# Minibinder design against an HPt domain-containing protein

The target was an HPt domain-containing protein from unclassified Bacteroidota.

Target sequence: MIQLDLSYLQTISRGDQTFIKEMLTMFLTTTFPELTELKQHAASQSLDMLGSTAHKMKAPIQILGVPVVSDLVLEIETIGKFHVGADSLPQKIELLEGYLKELENQINAILKA

Starting binder: NPNETREEKIARLERKIEQQGKLIARYKSFVKELGDPSKLTKDIPSWLDNVDDDLKEKLKAAQ

Predicted complex (target, then binder):
Amino acid sequence: MIQLDLSYLQTISRGDQTFIKEMLTMFLTTTFPELTELKQHAASQSLDMLGSTAHKMKAPIQILGVPVVSDLVLEIETIGKFHVGADSLPQKIELLEGYLKELENQINAILKA
Amino acid sequence: NPNETREEKIARLERKIEQQGKLIARYKSFVKELGDPSKLTKDIPSWLDNVDDDLKEKLKAAQ
Repeated sequence: MIQLDLSYLQTISRGDQTFIKEMLTMFLTTTFPELTELKQHAASQSLDMLGSTAHKMKAPIQILGVPVVSDLVLEIETIGKFHVGADSLPQKIELLEGYLKELENQINAILKA
Repeated sequence: NPNETREEKIARLERKIEQQGKLIARYKSFVKELGDPSKLTKDIPSWLDNVDDDLKEKLKAAQ
């Protein structure tokens, strides 16, 4: 079970809950469409586009302080950029999806508080 | 939204662009208040700007 870490958002905003919630909402509305694109690029073996999509996903995930997920996105980006290890993409993307759904549940709980 | 009119879509996108601009401004204000940008990743401002650019492109296409 991964756990999001609001330390970064709390530090930069000095605990401004409206700002934190807006950033978390933007994470959900940005990241899940990008996950869908990632799956499509993997299915079509469009590795350059897959690398580009993974690149866009890095900053939103880094904000949430979850190194396991950030490292996984970096692995996927690297596969897409250098065209090495593509056989591992289905497993990595499935793992990423599971992580993002865990984060979504935690974010939704925060947005409801 | 398949039932959304062109005018409603334009109004919705205009509101989102305004909200995104305020979010970017608040982010920059928080960074200035910290006085030490080394605690920020390079990619966070880019992410905020990319969302802003995407919204503006969608608005242009809807007009």

All structures and outcomes here were computed, and no affinity was measured.

## Phe30→Tyr + Ile44→Val

Binder Phe30, on the first helix, lay against the target's Ile12, Ser13, Asp16 and Phe19; Ile44, on the second, met target Tyr8 and Ile63. Predicted affinity increased, and this candidate became the reference. Tyr30 kept the ring's contacts and hydrogen-bonded to Asp16, while Val44 only grazed the target. Binder Tyr27 also gained a hydrogen bond to Tyr8. These bonds may have helped, though neither swap was tested alone.

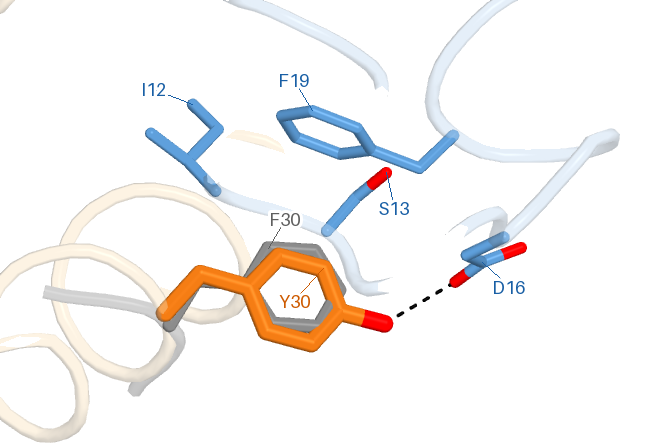
Phe30→Tyr beside target Ile12, Ser13, Asp16 and Phe19, with the old side chain gray, the new one orange and target residues blue. Here and below, any dashes link polar atoms that lie close in one sampled model; a bond that most other predictions lack is treated as absent in the text.

## Tyr30→Arg + Leu48→Arg

Binder Tyr30 covered target Ile12 and Phe19, and Leu48 touched target Met23 and Met26. The candidate ranked far lower. No reliable complex emerged, plausibly because both swaps brought charge onto nonpolar surface.

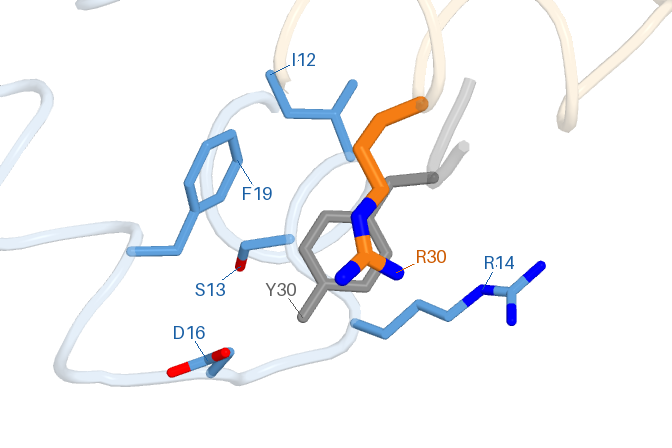
Tyr30→Arg with target Ile12, Ser13, Arg14, Asp16 and Phe19.

## Leu23→Met + Tyr30→Leu

In the binder's first helix, Leu23 contacted target Phe19, Glu22 and Met23, while Tyr30 bonded to target Asp16. Predicted affinity fell sharply. The new methionine traded Phe19 for target Met26, Leu30 lost Asp16, and binder Arg26 lost its salt bridge to Glu22. Staying hydrophobic was apparently not enough.

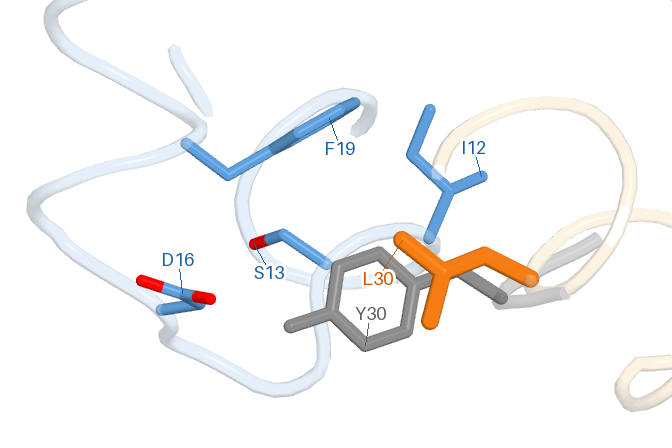
Tyr30→Leu with target Ile12, Ser13, Asp16 and Phe19.

## Gln20→Ala + Tyr30→Arg

Binder Gln20 only brushed target Met26, whereas Tyr30 spanned target Ile12, Ser13, Asp16 and Phe19. The model rated binding less likely. Ala20 remained marginal. Arg30 kept Ile12 and hydrogen-bonded to the Ser13 backbone, but left Asp16 and Phe19 and sat near target Arg14. Lost ring packing and charge repulsion were likely costs.

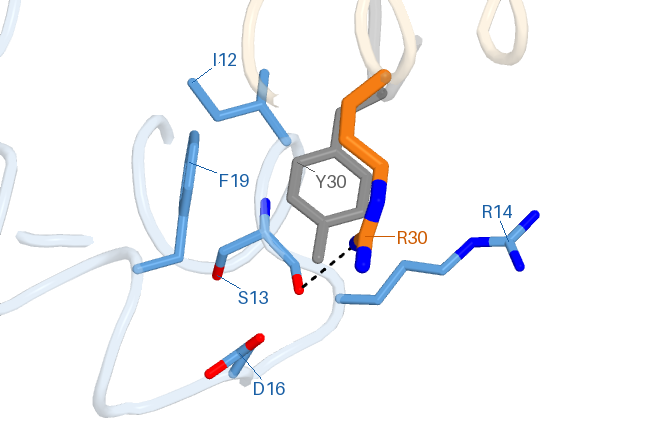
Tyr30→Arg near target Ile12, Ser13, Arg14, Asp16 and Phe19.

## Leu23→Lys + Trp47→Glu

Binder Leu23 rested on target Phe19, Glu22 and Met23. Trp47, on the binder's second helix, lay against target Met26, Phe27, Pro60 and Ile63 and hydrogen-bonded to Thr30. This pair ranked far below the reference. The model could not place the binder confidently, probably because charged groups suited these largely oily sites poorly.

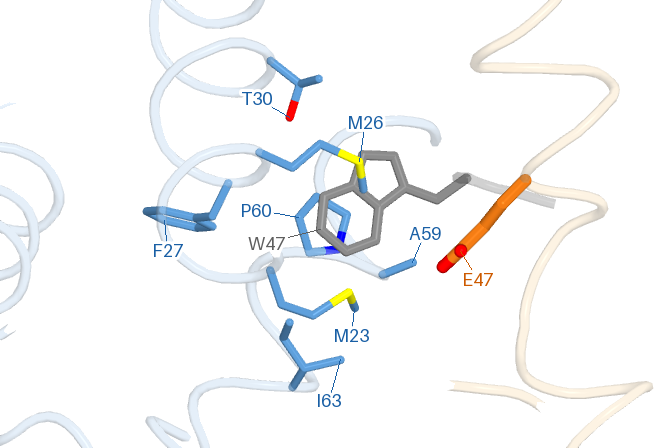
Trp47→Glu overlaid on the reference pose, with target Met26, Phe27, Thr30, Pro60 and Ile63.

## Tyr27→Ile + Trp47→Arg

Binder Tyr27 bonded to target Tyr8 and touched Ile12 and Phe19; Trp47 occupied the patch around target Phe27 and Pro60. Binding became much less likely, by the model. No dependable pose was found, suggesting that neither a branched chain nor a long cation readily replaced these rings, though their separate effects were unknown.

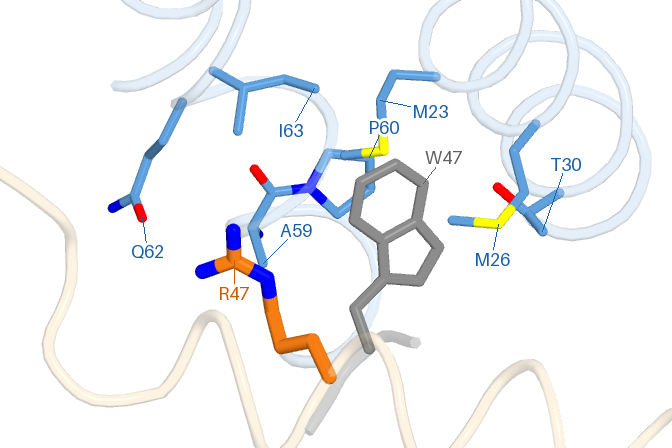
Trp47→Arg overlaid on the reference pose, with target Met26, Thr30, Pro60 and Ile63.

## Tyr27→Phe + Val51→Lys

The hydroxyl of binder Tyr27 reached target Tyr8, and Val51, on the second helix, touched target Met26 and Thr30. A large decrease in predicted affinity followed. Binder Phe27 kept its packing but could not hydrogen-bond. Lys51 formed a salt bridge with target Glu34, yet binder Trp47 lost target Phe27 and its bond to Thr30. Those losses may have outweighed the new charge pair.

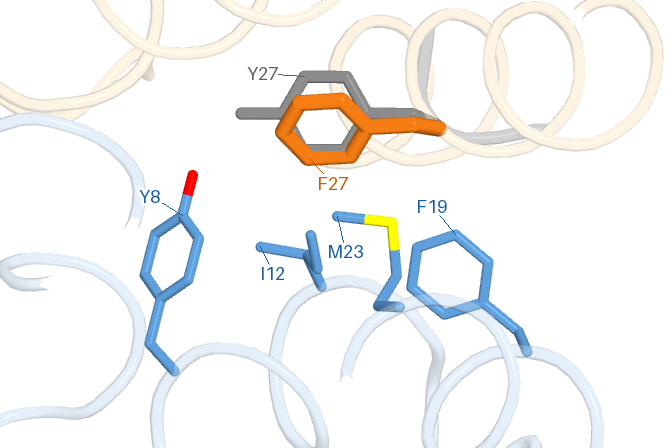
Tyr27→Phe with target Tyr8, Ile12, Phe19 and Met23.

## Tyr27→Phe + Ser46→Glu

Binder Tyr27 was bonded to target Tyr8, while Ser46 had no consistent partner. The candidate ranked lower. The phenylalanine packed more widely, reaching target Met23 and Ile63, and Glu46 hydrogen-bonded to target His55. However, the Tyr8 bond disappeared and binder Trp47 again lost target Phe27 and its Thr30 bond, a possible shared cause with the previous candidate.

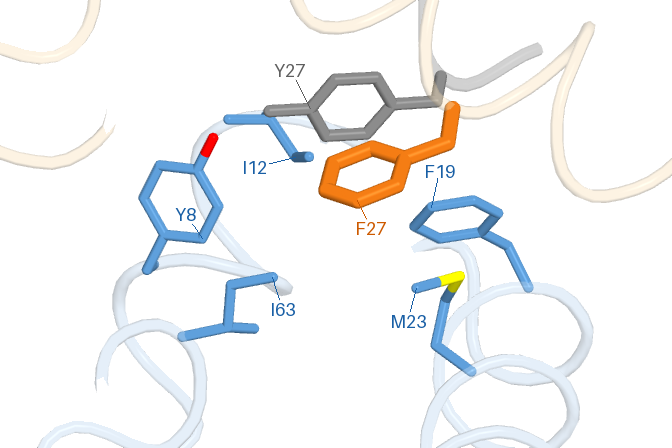
Tyr27→Phe among target Tyr8, Ile12, Phe19, Met23 and Ile63.

## Leu23→Val + Glu33→Gln

Binder Leu23 touched target Phe19, Glu22 and Met23, and Glu33 formed a salt bridge with Arg14 in a target loop. Predicted affinity dropped steeply. Val23, like methionine before it, met target Met26 instead of Phe19, and neutral Gln33 scarcely reached Arg14. Either loss could have mattered.

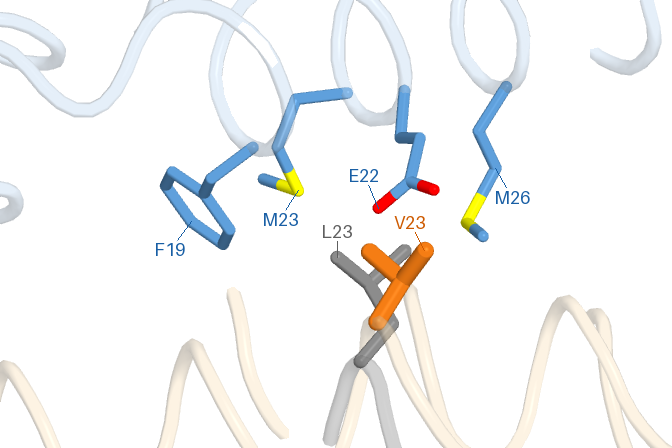
Leu23→Val with target Phe19, Glu22, Met23 and Met26.

## Tyr27→Ser + Tyr30→Ser

These binder tyrosines shared target Ile12 and Phe19 and bonded to Tyr8 and Asp16, respectively. The model judged the candidate far less likely to bind. Its placement was uncertain; serine retained a hydroxyl but presumably lacked the reach and packing surface of the rings.

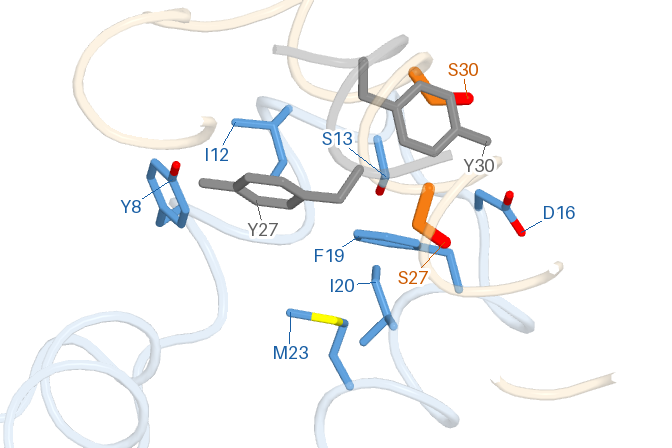
Tyr27→Ser + Tyr30→Ser overlaid on the reference pose, with target Tyr8, Ile12, Asp16 and Phe19.

## Gln20→Arg + Asp43→Leu

Binder Gln20 skimmed target Met26, and Asp43 skimmed target Ala59 and Gln62. Predicted affinity decreased. Arg20 and binder Leu23 now leaned on Met26, binder Val51 lost it, and Leu43 stayed peripheral. This reshuffling did not clearly explain the result.

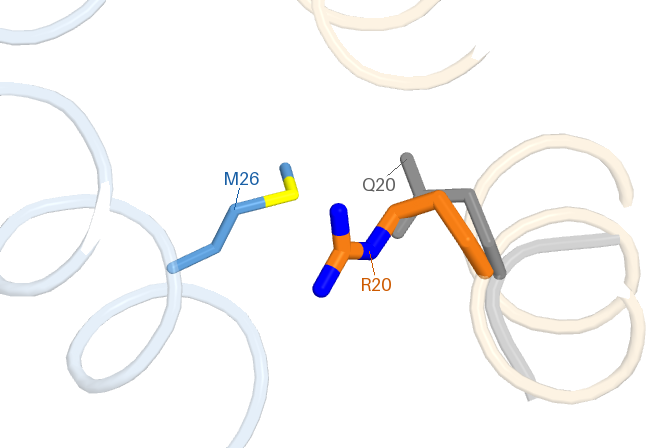
Gln20→Arg beside target Met26.

## Glu33→Tyr + Leu40→Ala

Binder Glu33 paired with target Arg14, and Leu40, on the second helix, touched target Tyr8, Gln62 and Ile63. The ranking fell a long way. No trustworthy pose remained, perhaps because tyrosine removed the charge pair while alanine was too short to maintain the packing.

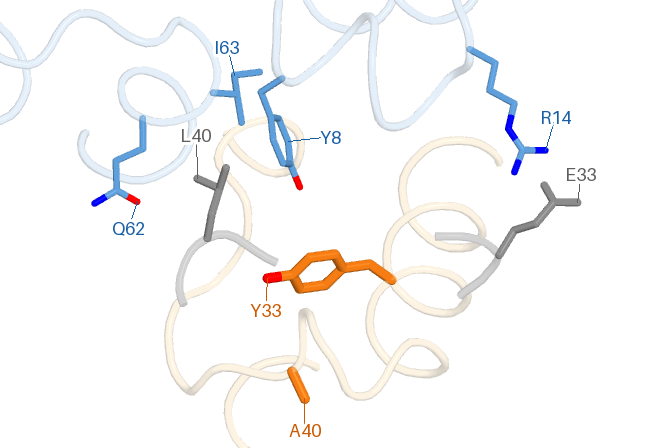
Glu33→Tyr + Leu40→Ala overlaid on the reference pose, with target Tyr8, Arg14, Gln62 and Ile63.

## Arg26→Trp + Asp43→Trp

Binder Arg26 lay on target Phe19 and formed a salt bridge with Glu22; Asp43 lightly touched target Ala59 and Gln62. Modelled binding was much less likely. The complex was not confidently resolved. Tryptophan could not preserve the salt bridge, and the bulky rings may have crowded the interface.

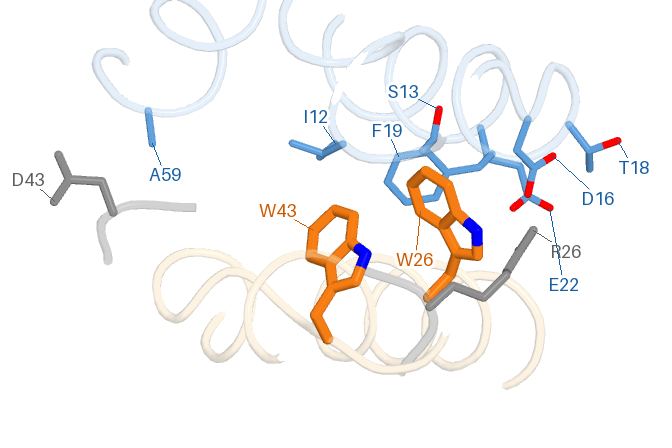
Arg26→Trp + Asp43→Trp overlaid on the reference pose, with target Asp16, Phe19, Glu22 and Ala59.

## Glu33→Phe + Val44→Glu

Binder Glu33 countered the charge of target Arg14, and Val44 sat loosely by target Met23, Ala59 and Ile63. The candidate ranked much lower. It gave no reliable pose. Losing the salt bridge and putting an acid beside nonpolar residues were both plausible causes.

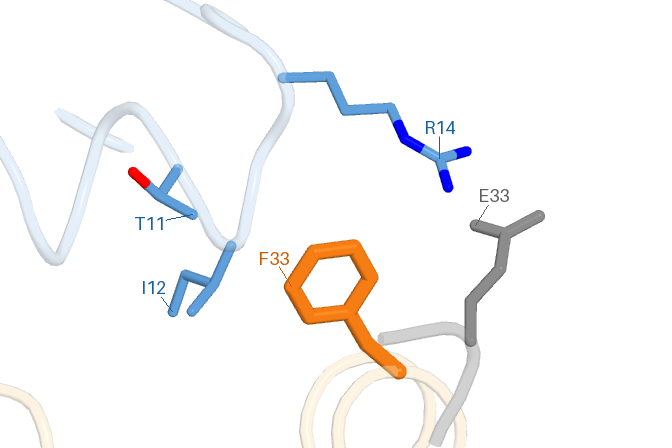
Glu33→Phe overlaid on the reference pose, with target Thr11, Ile12 and Arg14.

## Leu48→Met + Val51→Tyr

On the binder's second helix, Leu48 touched target Met23 and Met26, and Val51 touched target Met26 and Thr30. Predicted affinity rose greatly, making this candidate the reference. Met48 kept the same partners, while Tyr51 also reached target Thr29. The ring probably covered more of this target helix, although flexible Met48 may have contributed.

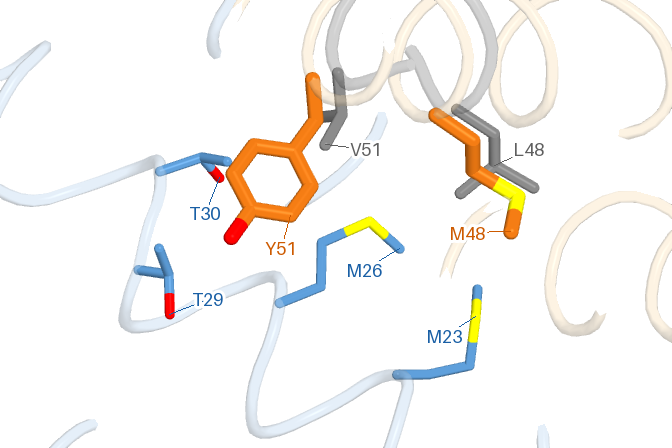
Leu48→Met + Val51→Tyr with target Met23, Met26, Thr29 and Thr30.

## Tyr51→Thr + Asp54→Gly

Binder Tyr51 stretched across target Met26, Thr29 and Thr30, while Asp54 had no lasting target contact. This candidate ranked far below the new reference. Thr51 lost Thr29, consistent with a preference for a large ring here. Gly54 also made no steady contact, but could have loosened the binder's helix.

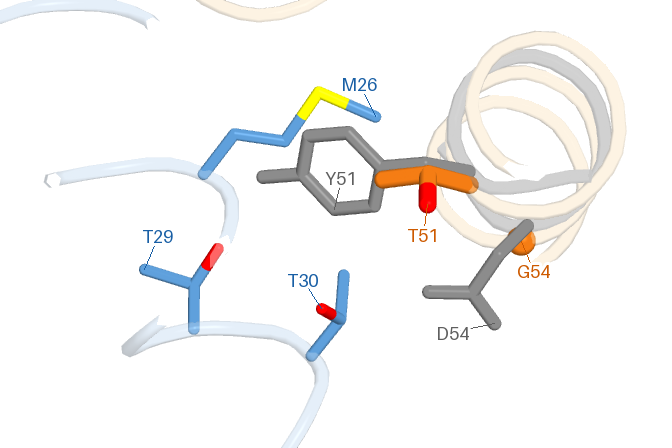
Tyr51→Thr + Asp54→Gly with target Met26, Thr29 and Thr30.

## Tyr27→Phe + Asp49→Asn

Binder Tyr27 still bonded to target Tyr8, and Asp49 had no regular target partner. Predicted affinity went down. The phenylalanine retained Ile12 and Phe19 but lost Tyr8, while Asn49 stayed out of contact. Every candidate with this phenylalanine ranked lower, pointing to the hydroxyl, though the swap was never isolated.

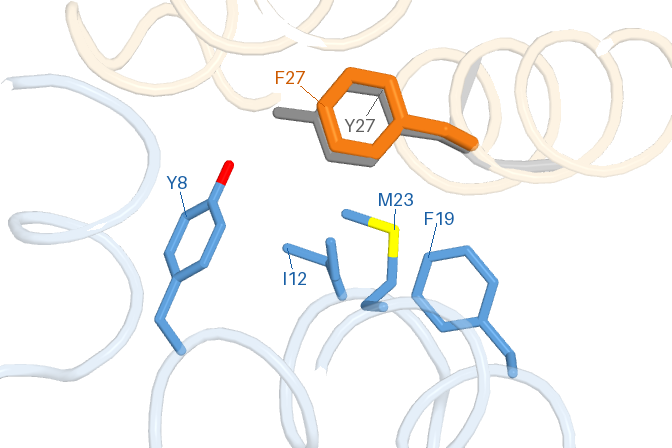
Tyr27→Phe beside target Tyr8, Ile12, Phe19 and Met23.

## Phe30→Tyr + Ile44→Val + Leu48→Met + Val51→Tyr

The best design carried these swaps. It ranked far above the starting binder and had a confidently predicted interface.

Final binder: NPNETREEKIARLERKIEQQGKLIARYKSYVKELGDPSKLTKDVPSWMDNYDDDLKEKLKAAQ

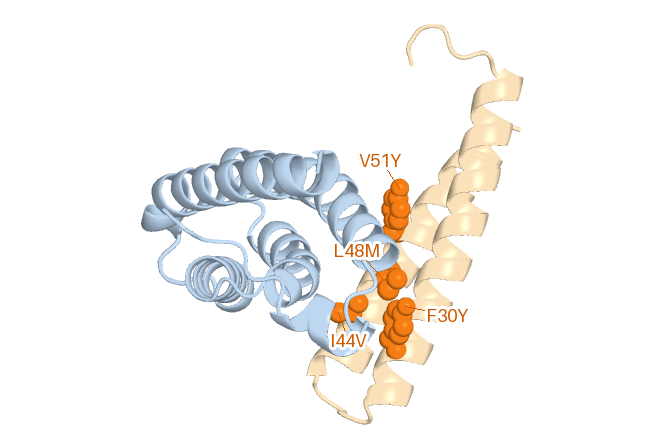
The final complex, with the target pale blue, the binder pale orange and side chains changed from the start as orange spheres.

## What the predictions favored

The predictions favored a hydrophobic, aromatic-rich face with specific polar partners. On the binder's first helix, that meant tyrosines at 27 and 30, covering target Ile12 and Phe19 and bonding to Tyr8 and Asp16. Leu23 added packing on Phe19, Arg26 paired with target Asp16 and Glu22, and Glu33 paired with target Arg14.

On the second helix, the preferred arrangement put Trp47 against target Met26, Phe27, Pro60 and Ile63, with nonpolar side chains at 40 and 48. A large ring at 51 suited target Met26, Thr29 and Thr30.

Because swaps came in pairs, each preference remained an inference. The predictions argued against shrinking the aromatic residues, removing the Tyr27 hydroxyl, breaking the salt bridges or placing charges at binder positions 23, 30, 44, 47, 48 and 51.